The starting design is an 81-residue helical minibinder that lies across the strands and neighboring loops of its target, a Zn-ribbon domain-containing OB-fold protein from Microbacteriaceae.

Target sequence: MNERRSADPDLFRADGEAPVLLGSRCDKDEESFYPRRWSCPVCLGPVHDVELSQSGELYSYSFIYVPTFGKAQLDAEGYGVGQVDLPEGVRVQTTLEGDPKSWRIGDTMHLTYTTVDTTDGVDTVLYSFAPTA

Starting binder: DREERILEEKKEILLEKYGLSEEQADEIIKIVRKYIGNRDDPEVWFHLVQEIAEFVAENAGALLKSPAKLFILANELFWNF

Predicted starting complex, target first:
């Protein structure tokens, strides 16, 4: 297995078996947010850093297609995207893994890595969600 | 107001982290502003991502060559309002 690094260490850590999403929680209201923020959007007060749950429920999914004008790597076929609701009340926007025919709104999804680049034996990864069997 | 302050912060991210020109950042912020009022609707996020992808493909393709980088950009633009 190649060494792994996060494509965006401000968003998530890649040092375990699954991504660890880095969010914020309001000191007063105890509401959680993703990505991290400097202040609570409700009370404008202070927040602190938290690690968010690594599984949630599929809220929605779709496919993203790029137009045929000009070349981009997104224009060949679409790729799956969706929204996953975490127990903390946070909705995470994400790419989706697995067979699209298996995706069902309300199903349990778990964080996994997807490789975006490999250079000199180091995998640069992003988080994604896949159905939990 | 709060939304405009947040949009200015997101513009700075586009300029500094993604190296976009002022004009490119302004266009992306214009796209974000179009959708942010209805961000609870899941289809709004999908439309935002699709429109950002179209802009990048035409105007900044080398910057965002992978779906992952495009997704990271769209995610940063949409959240924390």
């Amino acid at each position: 297995m190649n060494e792994r690094r996060s494509a965006d260490p401000d968003l998530f850590r890649a040092d375990g078996e699954a991504p660890v999403l880095l969010g914020s929680r309001c000191d007063k209201d105890e509401e959680s947010f993703y990505p991290r923020r400097w202040s609570c959007p409700v009370c404008l007060g202070p927040v602190h850093d938290v690690e968010l749950s690594q599984s949630g429920e599929l809220y929605s999914y779709s496919f993203i297609y790029v137009p045929t004008f000009g070349k981009a790597q997104l224009d060949a076929e679409g790729y799956g995207v969706g929204q996953v609701d975490l127990p903390e009340g946070v909705r995470v926007q994400t790419t989706l893994e697995g067979d699209p025919k298996s995706w069902r709104i309300g199903d349990t999804m778990h964080l996994t890595y997807t490789t975006v680049d490999t250079t000199d034996g180091v995998d640069t990864v992003l988080y994604s969600f896949a159905p939990t069997a | 107001d709060r939304e405009e302050r947040i949009l200015e912060e997101k513009k700075e991210i586009l300029l500094e982290k993604y190296g976009l020109s002022e004009e490119q950042a302004d266009e992306i912020i214009k796209i974000v502003r179009k959708y942010i009022g209805n961000r609870d609707d899941p289809e709004v996020w999908f439309h935002l991502v699709q429109e950002i992808a179209e802009f990048v493909a035409e105007n900044a393709g080398a910057l965002l060559k992978s779906p992952a980088k495009l997704f990271i950009l769209a995610n940063e633009l949409f959240w924390n309002f």

On the binder's third helix, Trp45, Phe46, Val49 and Gln50 cover target strand residues including Ser60 to Ser62, Ile64 and Val81. On the fourth, Phe71 lies against target Gln93 to Thr95, while Ala68 and Ile72 meet target Leu126. Near the binder's end, Trp79 and Asn80 reach the target loop from Tyr34 to Arg37, and on its first helix Lys17 forms a salt bridge with target Asp8.

All structures and effects here are computational predictions, and none has been confirmed by experiment. Each design is made from, and compared with, the best so far, called the template. Mutations always refer to the binder.

## Design 1: W79I

What happens when W79I replaces the aromatic ring near the binder's end with a branched aliphatic side chain?

Result: Predicted binding is about the same, and the template stays. Trp79 touches target Tyr34, Pro35 and Gln93, whereas isoleucine keeps only Pro35. The ring's extra reach appears dispensable here.

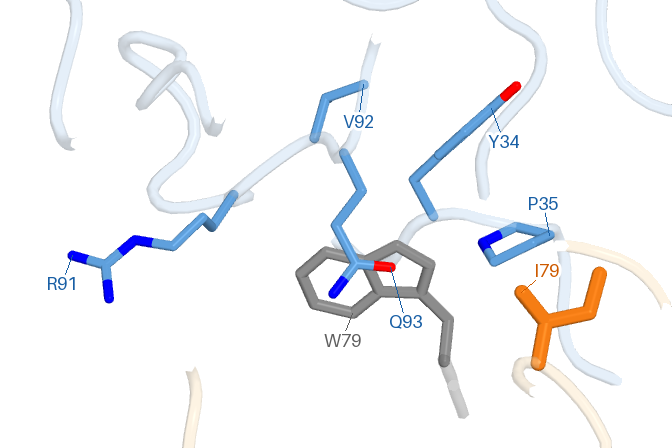
W79I near target Tyr34, Pro35 and Gln93, with the old side chain gray, the new one orange and target residues blue. The close-ups each come from a single predicted structure, whose polar contacts are dashed; only those that persist from model to model count as bonds in the text.

## Design 2: Q50E and L70W

How does the binder respond to an acid in helix 3, Q50E, together with a large ring in helix 4, L70W?

Result: No real change in binding is predicted, and neither mutation is kept. Glu50 loses glutamine's contact with target Ile64 and its hydrogen bond to the backbone of target Tyr65. Trp70 meets target Phe69, where leucine only grazed target Tyr79. The binder shifts, so gains and losses may cancel.

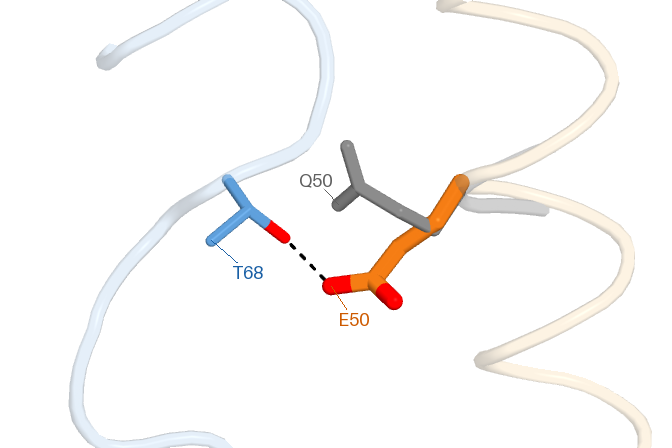
Q50E near target Thr68, with the old binder overlaid on the new pose.

## Design 3: F71W

What does F71W do by enlarging the ring on helix 4?

Result: The mutation leaves predicted binding level and is set aside. Tryptophan keeps target Gln93, Thr94 and Thr95, trades Tyr127 for Val81, and hydrogen-bonds to the backbone of Gln93 and Thr94. Binder Gln50 meanwhile loses its backbone hydrogen bond, which may offset the gain.

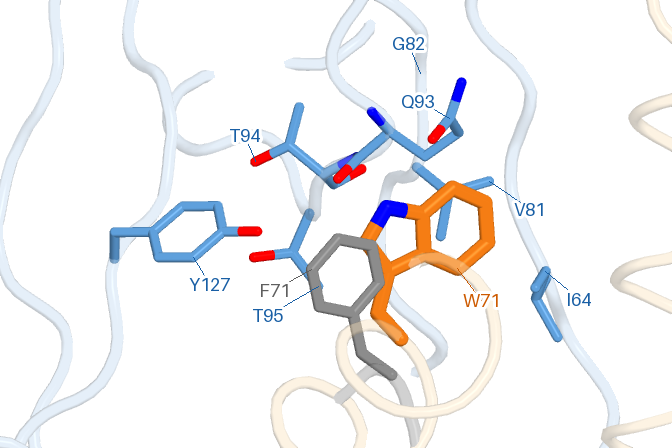
F71W beside target Val81, Gln93, Thr94, Thr95 and Tyr127.

## Design 4: A68V

Does adding two methyl groups early in helix 4, through A68V, matter?

Result: Binding is expected to hold steady, so alanine stays. Both side chains touch target Val116 and Leu126. This hydrophobic patch accepts valine but offers it no new partner.

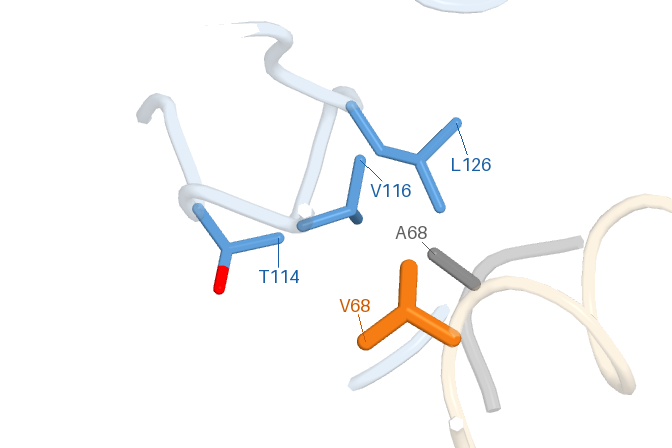
A68V facing target Thr114, Val116 and Leu126.

## Design 5: V49S and E76D

What follows from making helix 3 more polar with V49S and shortening an acid on helix 4 with E76D?

Result: The pair is predicted to be roughly neutral and is dropped. Serine only brushes target Ile64, which valine sat against, while Asp76 no longer lies near the like charge of target Asp8. The binder moves, loosening its Phe46 contacts and pairing its Asp40 with target Arg91. Better electrostatics may compensate for poorer packing.

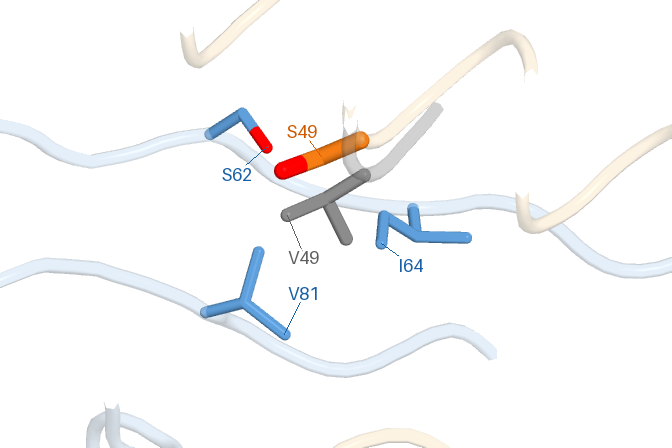
V49S near target Ser62, Ile64 and Val81, with the old binder overlaid on the new pose.

## Design 6: R2F and A57G

What if R2F puts a ring at the start of helix 1 while A57G removes a methyl group from helix 3?

Result: Predicted binding hardly moves, and the template is unchanged. Arg2 grazed target Pro41, and phenylalanine finds no lasting partner. Position 57 exchanges a faint contact with target Val66 for one with Thr68. Both positions seem peripheral in this template.

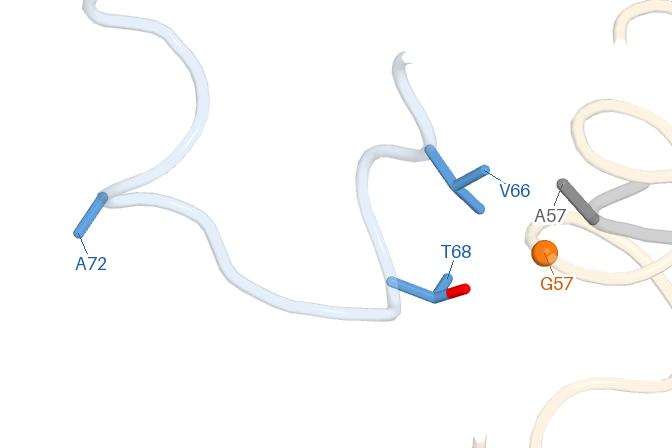
A57G near target Val66, Thr68 and Ala72.

## Design 7: I6D and W45R

How do two new charges fare, I6D in helix 1 and W45R in helix 3?

Result: Together they are predicted to diminish binding, and both are discarded. The binder can no longer be placed reliably. Trp45 covered target Val81, Gly82 and Gln93, a surface that probably suits a flat ring better than a charge. Ile6 had no regular target contact, but an acid there could disturb the binder's fold, so either mutation may be responsible.

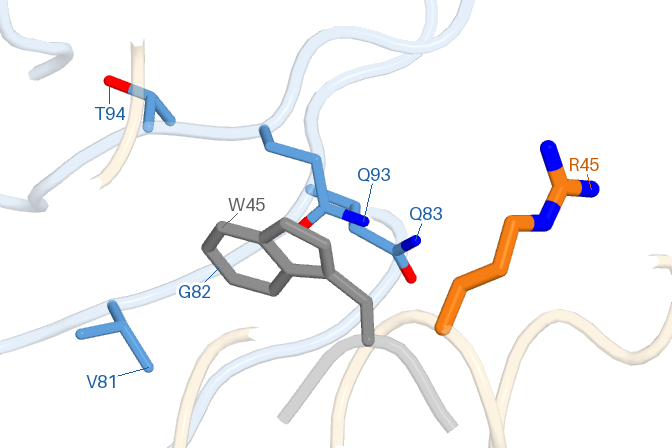
W45R beside target Val81, Gly82, Gln83 and Gln93.

## Design 8: E58K and L70V

What comes of reversing a charge on helix 3 with E58K and shortening a helix 4 side chain with L70V?

Result: This design is predicted to boost binding and becomes the template. Lys58 lightly touches target Phe69, where glutamate had no stable contact, and Val70 grazes target Tyr79 as leucine did. Elsewhere, binder Lys69 gains target Val116 and binder Glu54 loses target Pro67. These small changes do not explain the gain or show which mutation supplies it.

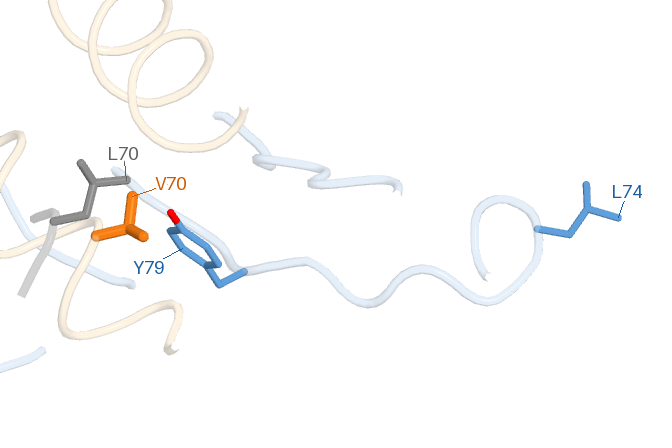
L70V near target Leu74 and Tyr79.

## Design 9: F46K and K58S

What is the effect of changing both ends of helix 3, with F46K and K58S?

Result: The prediction is diminished binding, so the template stands. No dependable pose emerges. Phe46 spanned target Ser60, Tyr61, Ser62, Val81 and Gly82, while Lys58 was marginal. Losing that broad ring contact is the likelier cause, although the two mutations are not separated.

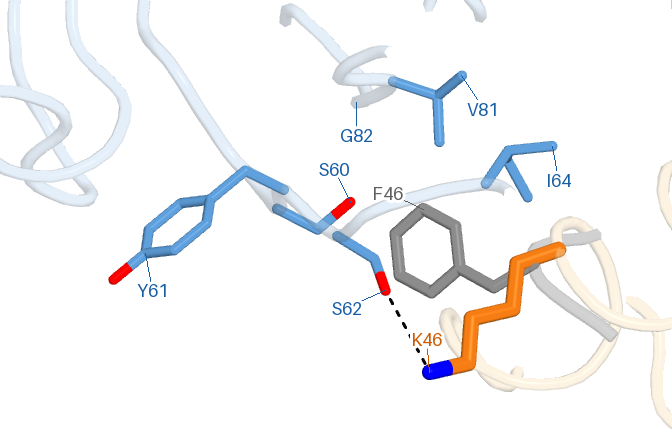
F46K beside target Ser60, Tyr61, Ser62, Val81 and Gly82.

## Design 10: Q50F

What does Q50F do by exchanging an amide for a ring in helix 3?

Result: It is predicted to diminish binding and is rejected. Gln50 lay against target Ile64 and hydrogen-bonded to the backbone of target Tyr65; with phenylalanine, the binder's placement becomes uncertain. Design 2 lost that bond without a net cost, so the rigid bulk of the ring may be the greater problem.

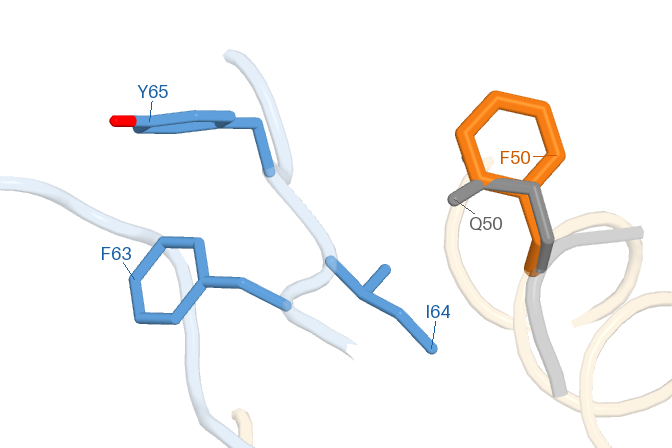
Q50F near target Phe63, Ile64 and Tyr65.

## Design 11: F46Y

How does adding a hydroxyl to a helix 3 ring, through F46Y, affect the design?

Result: Computed binding is essentially unchanged, and phenylalanine remains. Tyrosine keeps the same target neighbors and adds hydrogen bonds to Ser60 and the backbone of Ser60 and Tyr61. Those bonds may only repay the cost of taking the hydroxyl out of water.

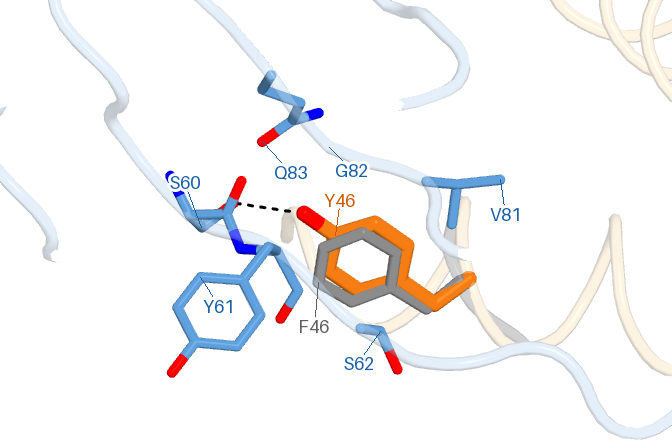
F46Y beside target Ser60, Tyr61, Ser62, Val81 and Gly82.

## Design 12: V49M and I72K

What happens with two longer side chains, V49M on helix 3 and I72K on helix 4?

Result: The pair makes little difference to predicted binding and is not carried forward. Methionine keeps target Ile64 and reaches target Tyr79. Lysine gives up isoleucine's contact with target Leu126 for a salt bridge to target Asp8. An exposed ion pair may be worth no more than the hydrophobic contact it replaces.

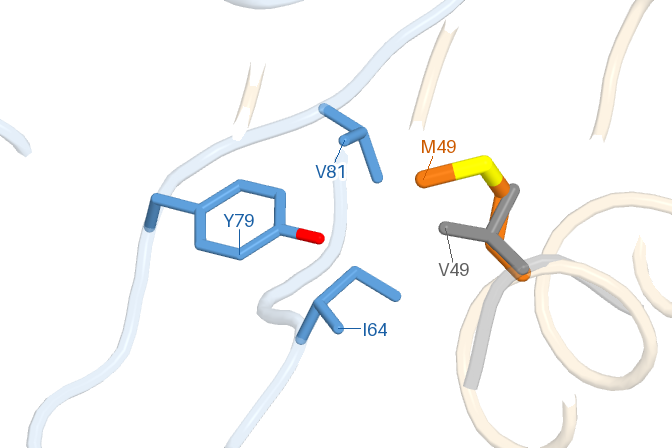
V49M near target Ile64, Tyr79 and Val81.

## Design 13: F71V

What if F71V puts a small branched side chain in the middle of helix 4?

Result: The mutation is predicted to boost binding, giving a new template. Valine keeps target Thr94 and Thr95 but lets go of Gln93 and Leu126. Around it the contacts rearrange: binder Ser66 meets target Val116, Lys69 moves to target Leu126, and Ile72 reaches target Tyr127. Valine may let the helix settle more comfortably against the strands.

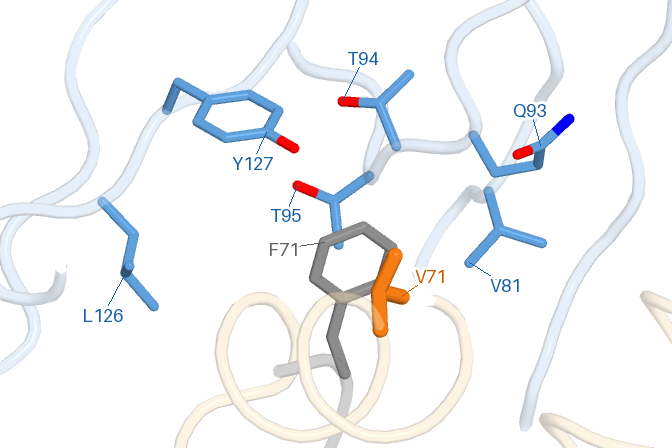
F71V beside target Gln93, Thr94, Thr95 and Leu126.

## Design 14: P42D and A57V

How does an acid in the loop before helix 3, P42D, combine with a larger side chain late in that helix, A57V?

Result: Binding is predicted to diminish, and neither is kept. Asp42 retains proline's contact with target Tyr59 and adds a hydrogen bond to it. Val57 meets target Val66, Thr68 and Phe69, where alanine only skimmed Val66. The added contacts do not account for the loss, and the responsible mutation is unknown.

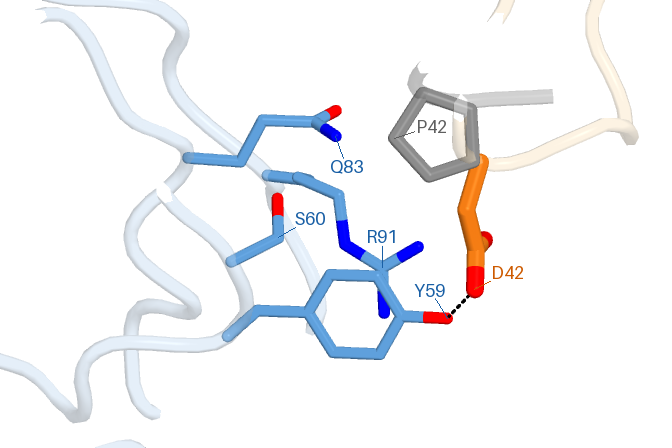
P42D near target Tyr59, Ser60, Gln83 and Arg91.

## Design 15: A53F

What does A53F do by placing a ring midway along helix 3?

Result: It is predicted to diminish binding sharply, so alanine stays. Alanine lightly touches target Ile64, Val66 and Tyr79, and phenylalanine presses against all three. Although these neighbors suit a hydrophobic residue, the space is probably too tight for a ring.

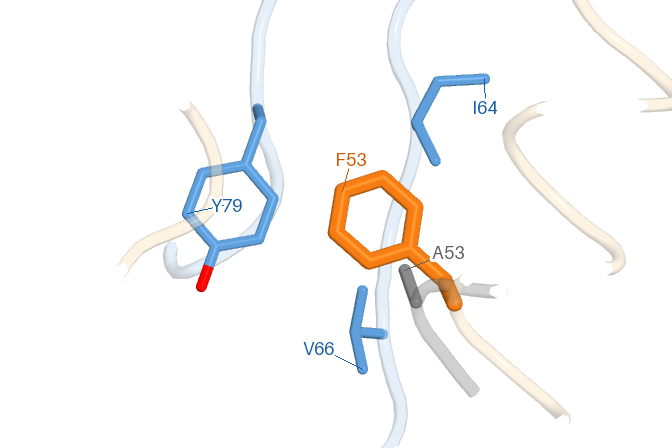
A53F facing target Ile64, Val66 and Tyr79.

## Design 16: K69R

Does exchanging one positive side chain for another on helix 4, K69R, matter?

Result: A boost in binding is predicted, and Arg69 joins the template. Both residues rest against target Leu126. Elsewhere, binder Glu76 gains target Leu11 and Asn80 gains target Arg37, though Asn75 loses a hydrogen bond to the backbone of target Gln93 and Arg2 nears the like charge of target Arg37. A subtle repositioning may help, but the local contact offers no explanation.

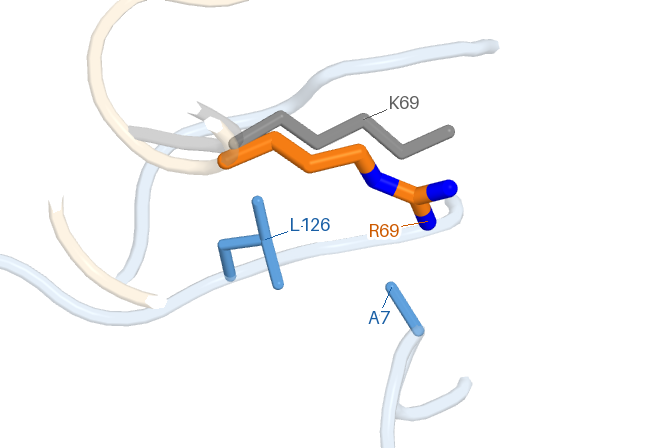
K69R near target Ala7 and Leu126.

## Design 17: V71L

What happens when V71L lengthens this helix 4 side chain by one carbon?

Result: Predicted binding is greatly diminished, and valine is retained. Leucine keeps target Thr95 but trades Thr94 for Val81, and the new contacts with target Leu11 and Arg37 disappear. Size alone is an unlikely explanation, since phenylalanine and tryptophan performed alike in an earlier template. The site may be sensitive to shape, including where the side chain branches.

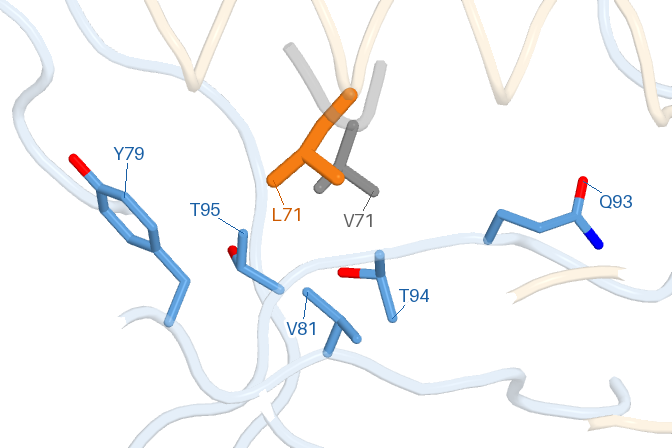
V71L beside target Val81, Thr94 and Thr95.

## Design 18: P42R and L73M

What follows from a positive charge in the loop before helix 3, P42R, together with L73M in helix 4?

Result: The pair is predicted to boost binding, and both enter the template. Arg42 keeps target Tyr59 but loses proline's contact with Ser60. Neither leucine nor methionine at position 73 consistently touches the target. Binder Phe78 gains target Gln93 and Trp79 gains target Arg91, suggesting an indirect benefit that cannot be assigned to either mutation.

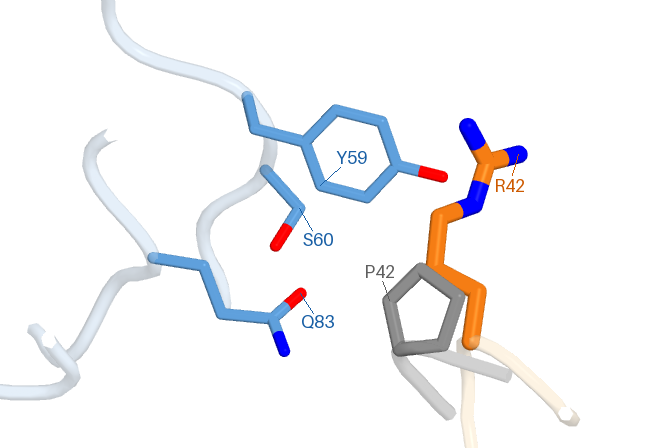
P42R near target Tyr59, Ser60 and Gln83.

## The final design

Design 18 is the best overall, carrying P42R, E58K, K69R, L70V, F71V and L73M. Its interface is modelled with confidence, and it is predicted to bind far better than the starting design.

Final binder: DREERILEEKKEILLEKYGLSEEQADEIIKIVRKYIGNRDDREVWFHLVQEIAEFVAKNAGALLKSPARVVIMANELFWNF

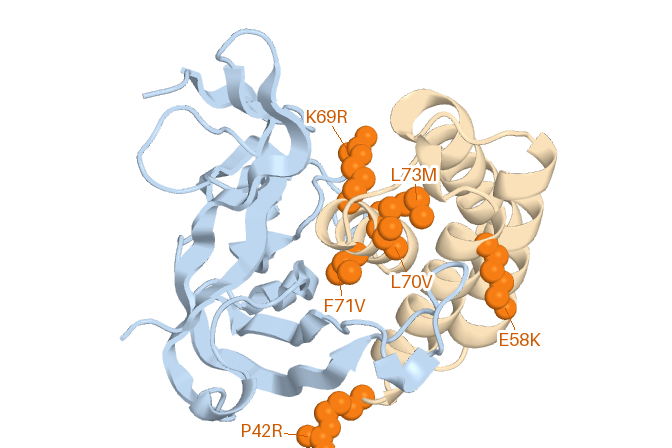
The final complex, with the target pale blue, the binder pale orange and side chains that differ from the start as orange spheres.

## What this target wants

On helix 3, the predictions favor aromatic side chains: Trp45 against target Gln83 and Gln93, and phenylalanine or tyrosine at 46 over target Ser60 to Ser62 and Val81. Designs that put a positive charge at either position lose their reliable pose, though each carries a second mutation. Binder Val49 and Gln50 cover target Ile64, with glutamine also bonding to the neighboring backbone. Phenylalanine is best avoided at 50 and especially at 53, where alanine is preferred.

On helix 4, the clearest predicted preferences are valine at 71, against target Thr94 and Thr95, and arginine at 69, beside target Leu126. Leucine at 71 is strongly disfavored. Ala68 and Ile72 complete the cover of target Leu126, while positions 68 and 79 tolerate some change in size. Lys58 with Val70, and Arg42 with Met73, are supported only as pairs. Overall, the predictions favor side chains that fit the available space, and extra contacts or hydrogen bonds alone do not ensure a gain.